Interviewer: An arginine sits on a helix of our target, a DUF1330 domain-containing protein from Pseudomonadota, where both chains of an antibody Fv meet it.

The target is: MPAAYMIVQIKITREEGWPEYRQKVAELFARHGGRHLVRGGPVEVLEGSYDGRRLVIFEFPSMDVIRSVWDSPDYAEVKKLREGAGELDVWAVPGV

The starting Fv is: VH: EVQLVQSGAEVKKPGESLKISCKGSGYTSTNFLLAWVRQMPGKGLEWMGMILFGAGYTRYSPSFQGQVTISADKSITTAYLQWSSLKASDTAMYYCARELDGILDYEEYWGQGTLVTVSS VL: DIVMTQTPLSSPVTLGQPASISCRSSQSLVKDLGITFLSWLQQRPGQPPRLLIYKVSNRASGVPDRFSGSGAGTDFTLKISRVEAEDVGVYYCMQDQLLLGTFGGGTKVEIK

What are the comparisons based on?

Designer: Every structure and every effect on binding comes from computation, not experiment. Numbering is sequential along each chain. I call binder residues heavy or light; all others, like that arginine, R31, are the target's. The parent is the best design so far.

Interviewer: Heavy D101, in CDR-H3, only grazes R31. Does heavy D101→L bind more tightly or more loosely?

Designer: More tightly, in the prediction, so it becomes the parent. The leucine rests against R31 and H32, while heavy N31 shifts its hydrogen bonding from S68 to D74. Arginine has a hydrocarbon stem beneath its charged tip, which probably suits a nonpolar neighbor.

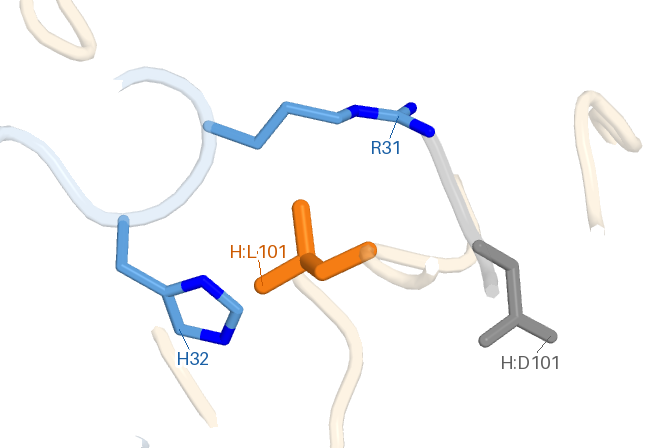
Heavy D101→L beside R31 and H32, with the old side chain gray, the new one orange and target residues blue. Each close-up shows one of several predicted models, with close polar atoms joined by dashes; some don't hold up in repeat predictions, and the text doesn't count them.

Interviewer: Heavy A55 touches D64 and V65, the heavy G102 backbone hydrogen-bonds to R31, and light L99 lies against H32 and G33. Is combining heavy A55→L, heavy G102→A and light L99→F an upgrade or a downgrade?

Designer: A predicted downgrade, so the parent stays. Heavy L55 adds S68 and light F99 adds R31 and P61, but heavy A102 loses the bond to R31. The extra bulk may disturb the fit, though I can't single out one replacement.

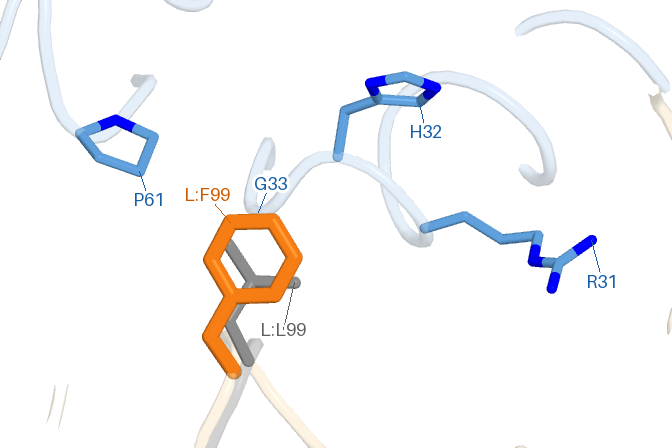
Light L99→F with target R31, H32, G33 and P61.

Interviewer: Light D32 hydrogen-bonds to H36 and salt-bridges R39, light F37 covers E27, A30 and R31, and light K55 pairs with E27. Do light D32→Y, F37→Y and K55→Y together gain affinity?

Designer: No, predicted affinity falls sharply. The mutant has no reliable placement on the target, so blaming the removal of two salt bridges is only a guess.

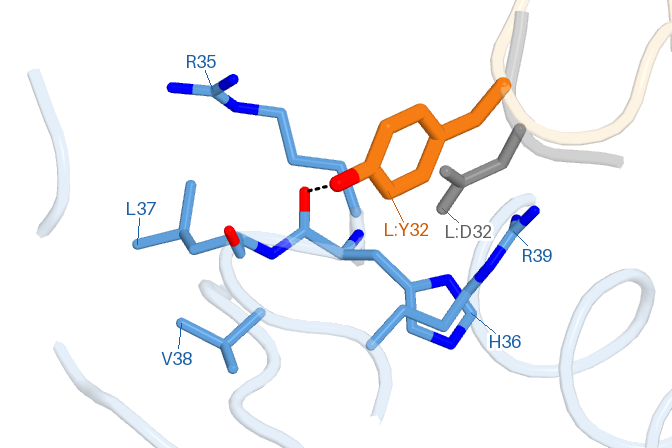
Light D32→Y with target R35, H36, L37, V38 and R39.

Interviewer: Heavy D105 just brushes R31. Does heavy D105→K weaken the binder's hold?

Designer: No, the modelled hold is about the same, and the parent stays. The lysine finds no lasting partner on the target, which may be why reversing the charge is tolerated.

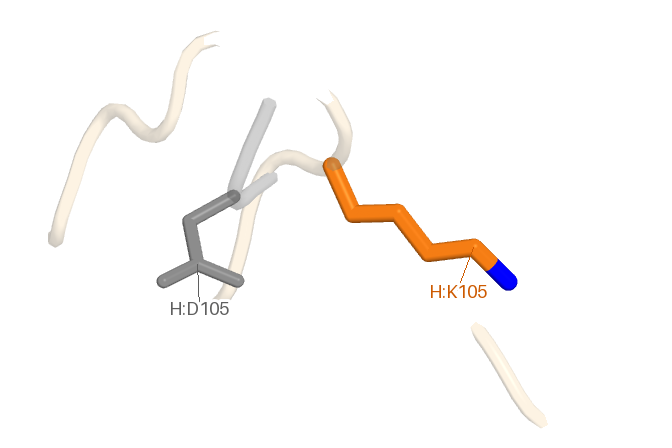
Heavy D105→K, with the old binder laid onto the new pose and no target residue near enough to draw.

Interviewer: Heavy L100 bonds to R31 through its backbone. Suppose heavy L100→D joins heavy D105→K, near R31, and light D32→Y, at the H36 and R39 contact. Tighter or looser?

Designer: Tighter, as computed, and all three carry forward. Heavy D100 keeps the backbone bond, heavy K105 has no stable contact, and light Y32 gives up the R39 salt bridge to lie along R35 and H36, still bonding to the H36 backbone. An acid near R31 may help, as may the ring against R35, but neither is isolated.

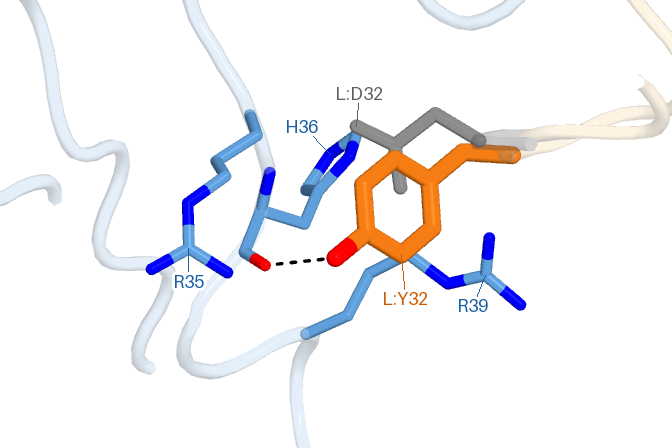
Light D32→Y with target R35, H36 and R39.

Interviewer: Heavy Y57 leans on P61 and V65, light Y32 on R35 and H36, and light F37 on A30 and R31. Upgrade or downgrade for heavy Y57→N with light Y32→L and F37→T?

Designer: A large predicted downgrade, with no dependable bound structure to inspect. Three aromatic rings disappear at once, so lost packing is plausible, but their individual worth is unclear.

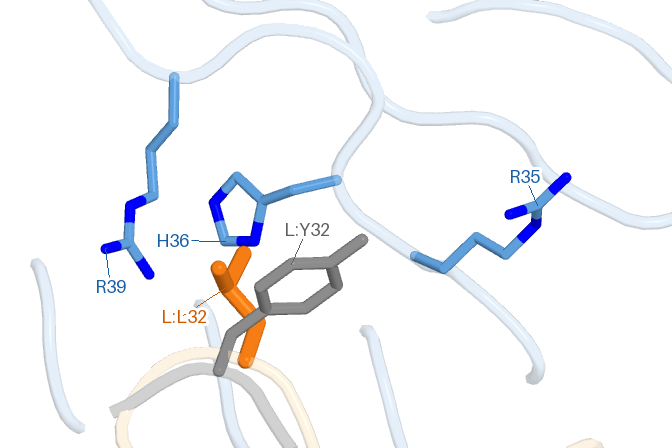
Light Y32→L, laid onto the earlier design's pose, with target R35, H36 and R39.

Interviewer: Heavy L101 now touches R31 and H32, with a backbone bond to the latter. Does the reversal, heavy L101→D, gain affinity in this parent?

Designer: No, computed affinity drops steeply. The aspartate forms a salt bridge with R31, yet heavy E99 stops packing against that arginine, heavy D100 loses its bond to it, and heavy Y106 loses its bond to E27. The charge pair apparently cannot replace the leucine's fit.

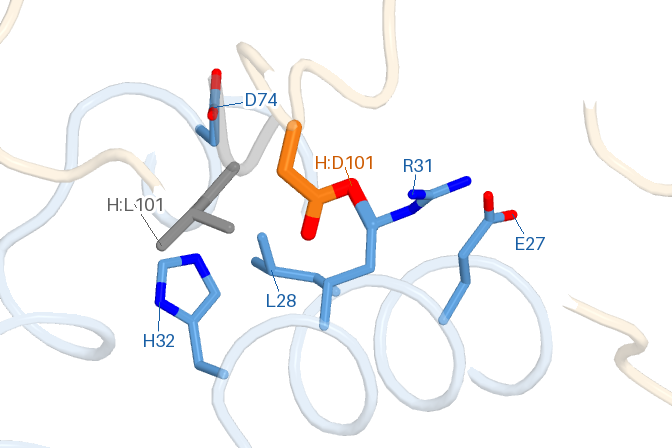
Heavy L101→D with target E27, L28, R31, H32 and D74.

Interviewer: Light K31 has no consistent contact with the target. Does light K31→F reduce the hold?

Designer: No, the predicted hold is essentially unaffected, so the lysine stays. The ring reaches A30 and R35 while heavy Y57 slips off V65, and those changes may cancel.

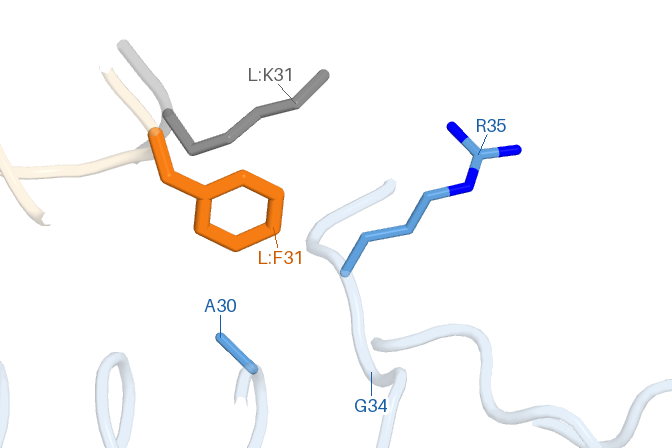
Light K31→F with target A30, G34 and R35.

Interviewer: Heavy G54, in CDR-H2, scarcely reaches S68. Does heavy G54→H bind more tightly or more loosely?

Designer: More tightly, by prediction, making this the parent. The histidine itself still only skims S68, so its contacts don't explain the gain. The effect may be indirect: in CDR-H1, heavy T30 gains a hydrogen bond to D74, and heavy N31 settles against H32 and bonds to the S68 backbone.

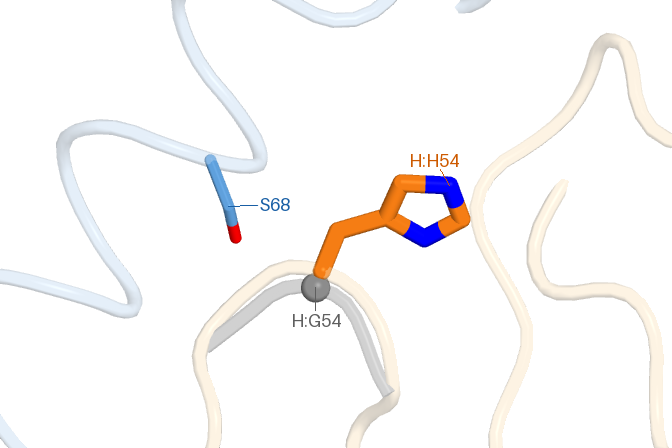
Heavy G54→H with target S68.

Interviewer: Heavy N31 has those H32 and S68 contacts, heavy A55 meets D64 and V65, and heavy L101 meets R31 and H32. Is the mutant with heavy N31→R, A55→W and L101→Q an upgrade or a downgrade?

Designer: A severe computed downgrade, and its position on the target is uncertain. Two much larger side chains might crowd the interface while glutamine puts a polar group in leucine's place, but I can't separate these effects.

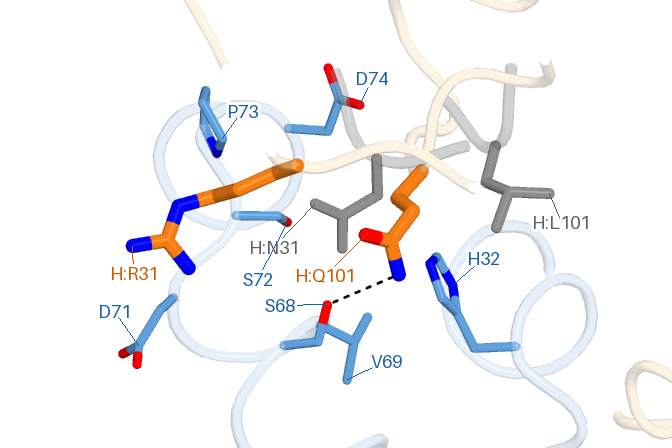
Heavy L101→Q and N31→R with target H32, S68, V69, D71, S72, P73 and D74.

Interviewer: Heavy S29 grazes P73, the heavy D100 backbone bonds to R31, and heavy Y106 bonds to E27 while resting on R31. Do heavy S29→M, D100→W and Y106→R improve affinity?

Designer: No, expected affinity is much lower. Heavy M29 makes no lasting contact, heavy W100 keeps the backbone bond, and heavy R106 brings a positive charge close to R31. Repulsion where tyrosine offered packing is a reasonable suspect, though unproven.

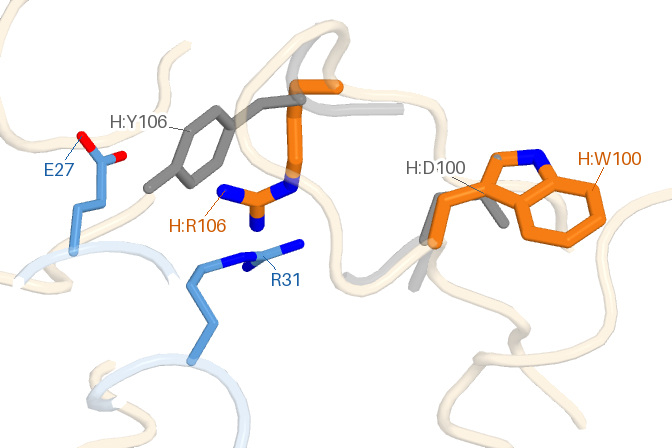
Heavy Y106→R and D100→W with target E27 and R31.

Interviewer: Does heavy L101→N, at the contact with R31 and H32, loosen the hold?

Designer: Yes, the modelled hold is greatly reduced. Asparagine touches the same two residues, but the backbone bonds from heavy D100 and G102 to R31 vanish. Since it is close to leucine in size, polarity is the likelier problem.

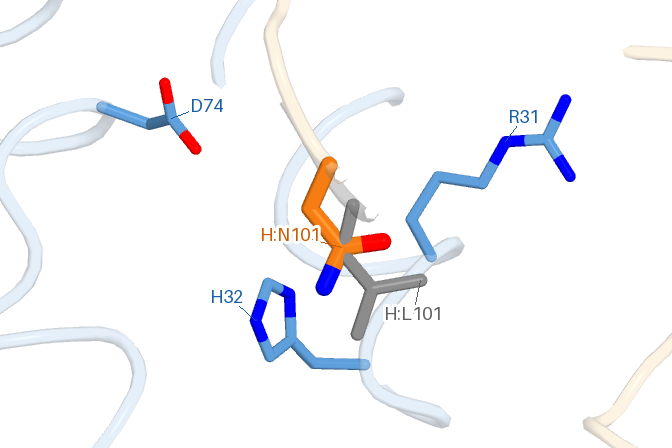
Heavy L101→N with target R31, H32 and D74.

Interviewer: What about heavy S29→M alone, where the serine hardly meets P73? Tighter or looser?

Designer: Neither; it is predicted to bind about as well, and isn't kept. Methionine also just brushes P73. That points to heavy D100→W, heavy Y106→R or both as the trouble in the earlier triple mutant.

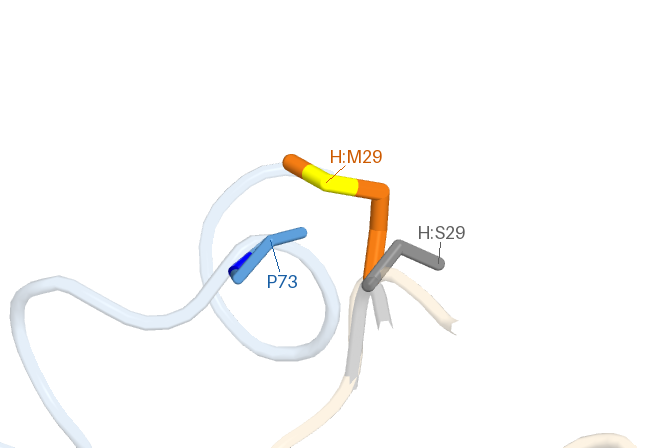
Heavy S29→M with target P73.

Interviewer: Heavy L52, in CDR-H2, sits against V65. Is heavy L52→F an upgrade or a downgrade?

Designer: A major downgrade in the prediction. The ring keeps V65 and adds H32, but heavy Y57 loses V65, heavy L101 loses R31 and light L98 loses R35. It seems to make room for itself at the expense of other contacts.

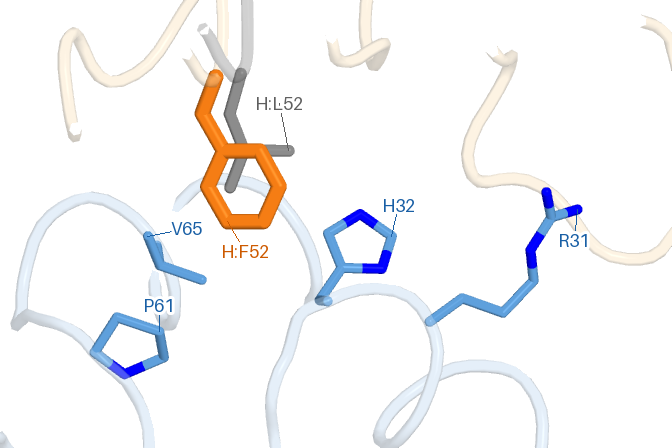
Heavy L52→F with target R31, H32, P61 and V65.

Interviewer: Heavy I103 lies across K24, E27 and L28 on the helix. Is heavy I103→V a gain-of-affinity replacement?

Designer: No, computed affinity is about unchanged, so isoleucine remains. Valine reaches the same residues, suggesting that the extra carbon adds little.

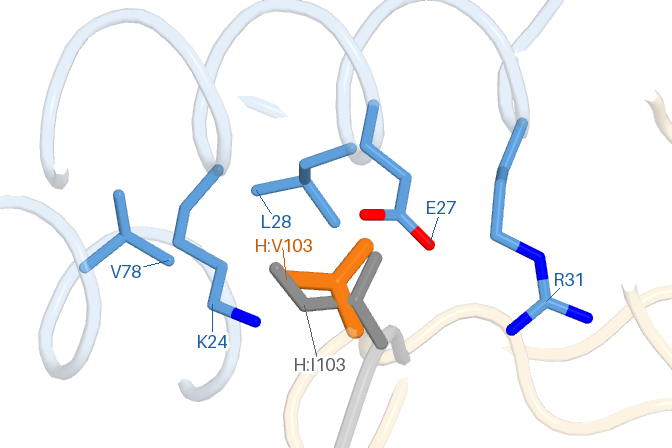
Heavy I103→V with target K24, E27, L28, R31 and V78.

Interviewer: Heavy A55 is in contact with D64 and V65. Does heavy A55→T reduce the hold?

Designer: Yes, the predicted hold is far weaker. Threonine keeps D64 but loses V65, while heavy T30 loses its bond to D74 and heavy N31 lets go of H32. A branched, polar side chain may fit poorly this close to the helix.

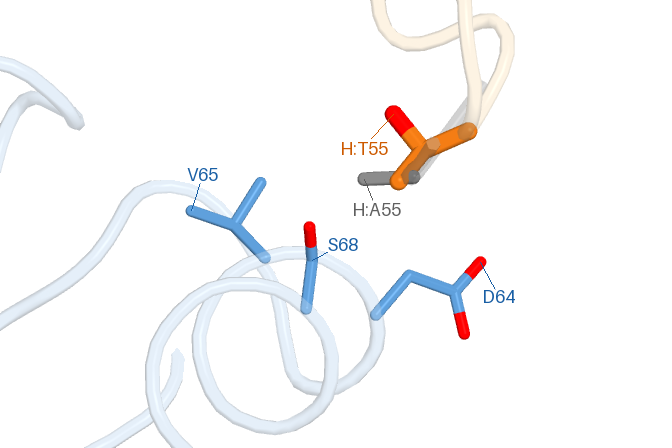
Heavy A55→T with target D64, V65 and S68.

Interviewer: Heavy L101→Y puts a ring where leucine meets R31 and H32. Does that bind more tightly or more loosely?

Designer: Far more loosely, as modelled. Tyrosine keeps R31 and hydrogen-bonds to E27, but leaves H32. Taken with aspartate and asparagine, it suggests that this spot needs both moderate size and nonpolar character.

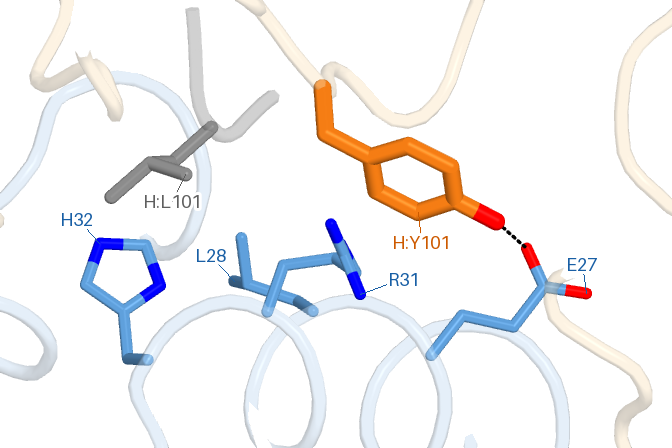
Heavy L101→Y with target E27, L28, R31 and H32.

Interviewer: Which design ranks best overall?

Designer: The one carrying heavy G54→H, L100→D, D101→L and D105→K, plus light D32→Y. It is predicted to bind far better than the start, with a confidently modelled interface.

Its sequence is: VH: EVQLVQSGAEVKKPGESLKISCKGSGYTSTNFLLAWVRQMPGKGLEWMGMILFHAGYTRYSPSFQGQVTISADKSITTAYLQWSSLKASDTAMYYCAREDLGILKYEEYWGQGTLVTVSS VL: DIVMTQTPLSSPVTLGQPASISCRSSQSLVKYLGITFLSWLQQRPGQPPRLLIYKVSNRASGVPDRFSGSGAGTDFTLKISRVEAEDVGVYYCMQDQLLLGTFGGGTKVEIK

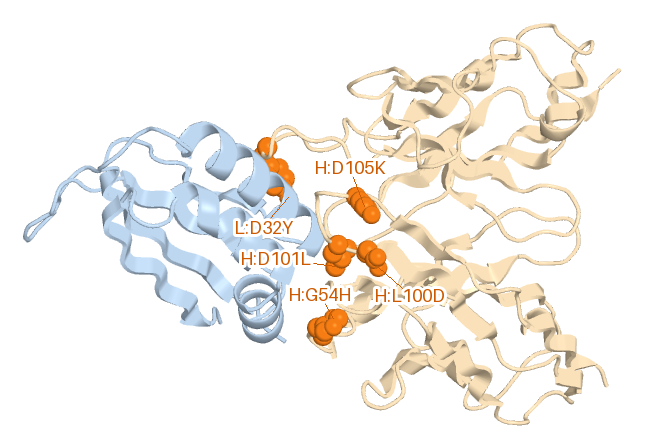
The whole final complex, with the target pale blue, the binder pale orange and side chains that differ from the start as orange spheres.

Interviewer: So what does this target want from a binder?

Designer: The predictions favor a CDR-H3 fitted around R31 and H32. Heavy L101 supplies nonpolar packing, heavy E99 a salt bridge to R31, and heavy D100 and G102 backbone hydrogen bonds. The rings of heavy Y106 and light F37 also rest on that arginine, while heavy Y106 and light K55 give E27 polar partners.

Around V65, they favor leucine at heavy 52 and a small alanine at heavy 55, alongside heavy Y57. Histidine is preferred to glycine at heavy 54, perhaps through the hydrogen bonds of heavy T30 and N31. Heavy 103 accepts isoleucine or valine, and heavy 29, heavy 105 and light 31 tolerate the replacements tried.

They argue against polar or bulky residues at heavy 101, against enlarging heavy 52 or 55 and, less certainly, against a positive charge at heavy 106 or removing several aromatic rings together. An added contact is not expected to help when it costs the existing fit around R31, H32 and V65.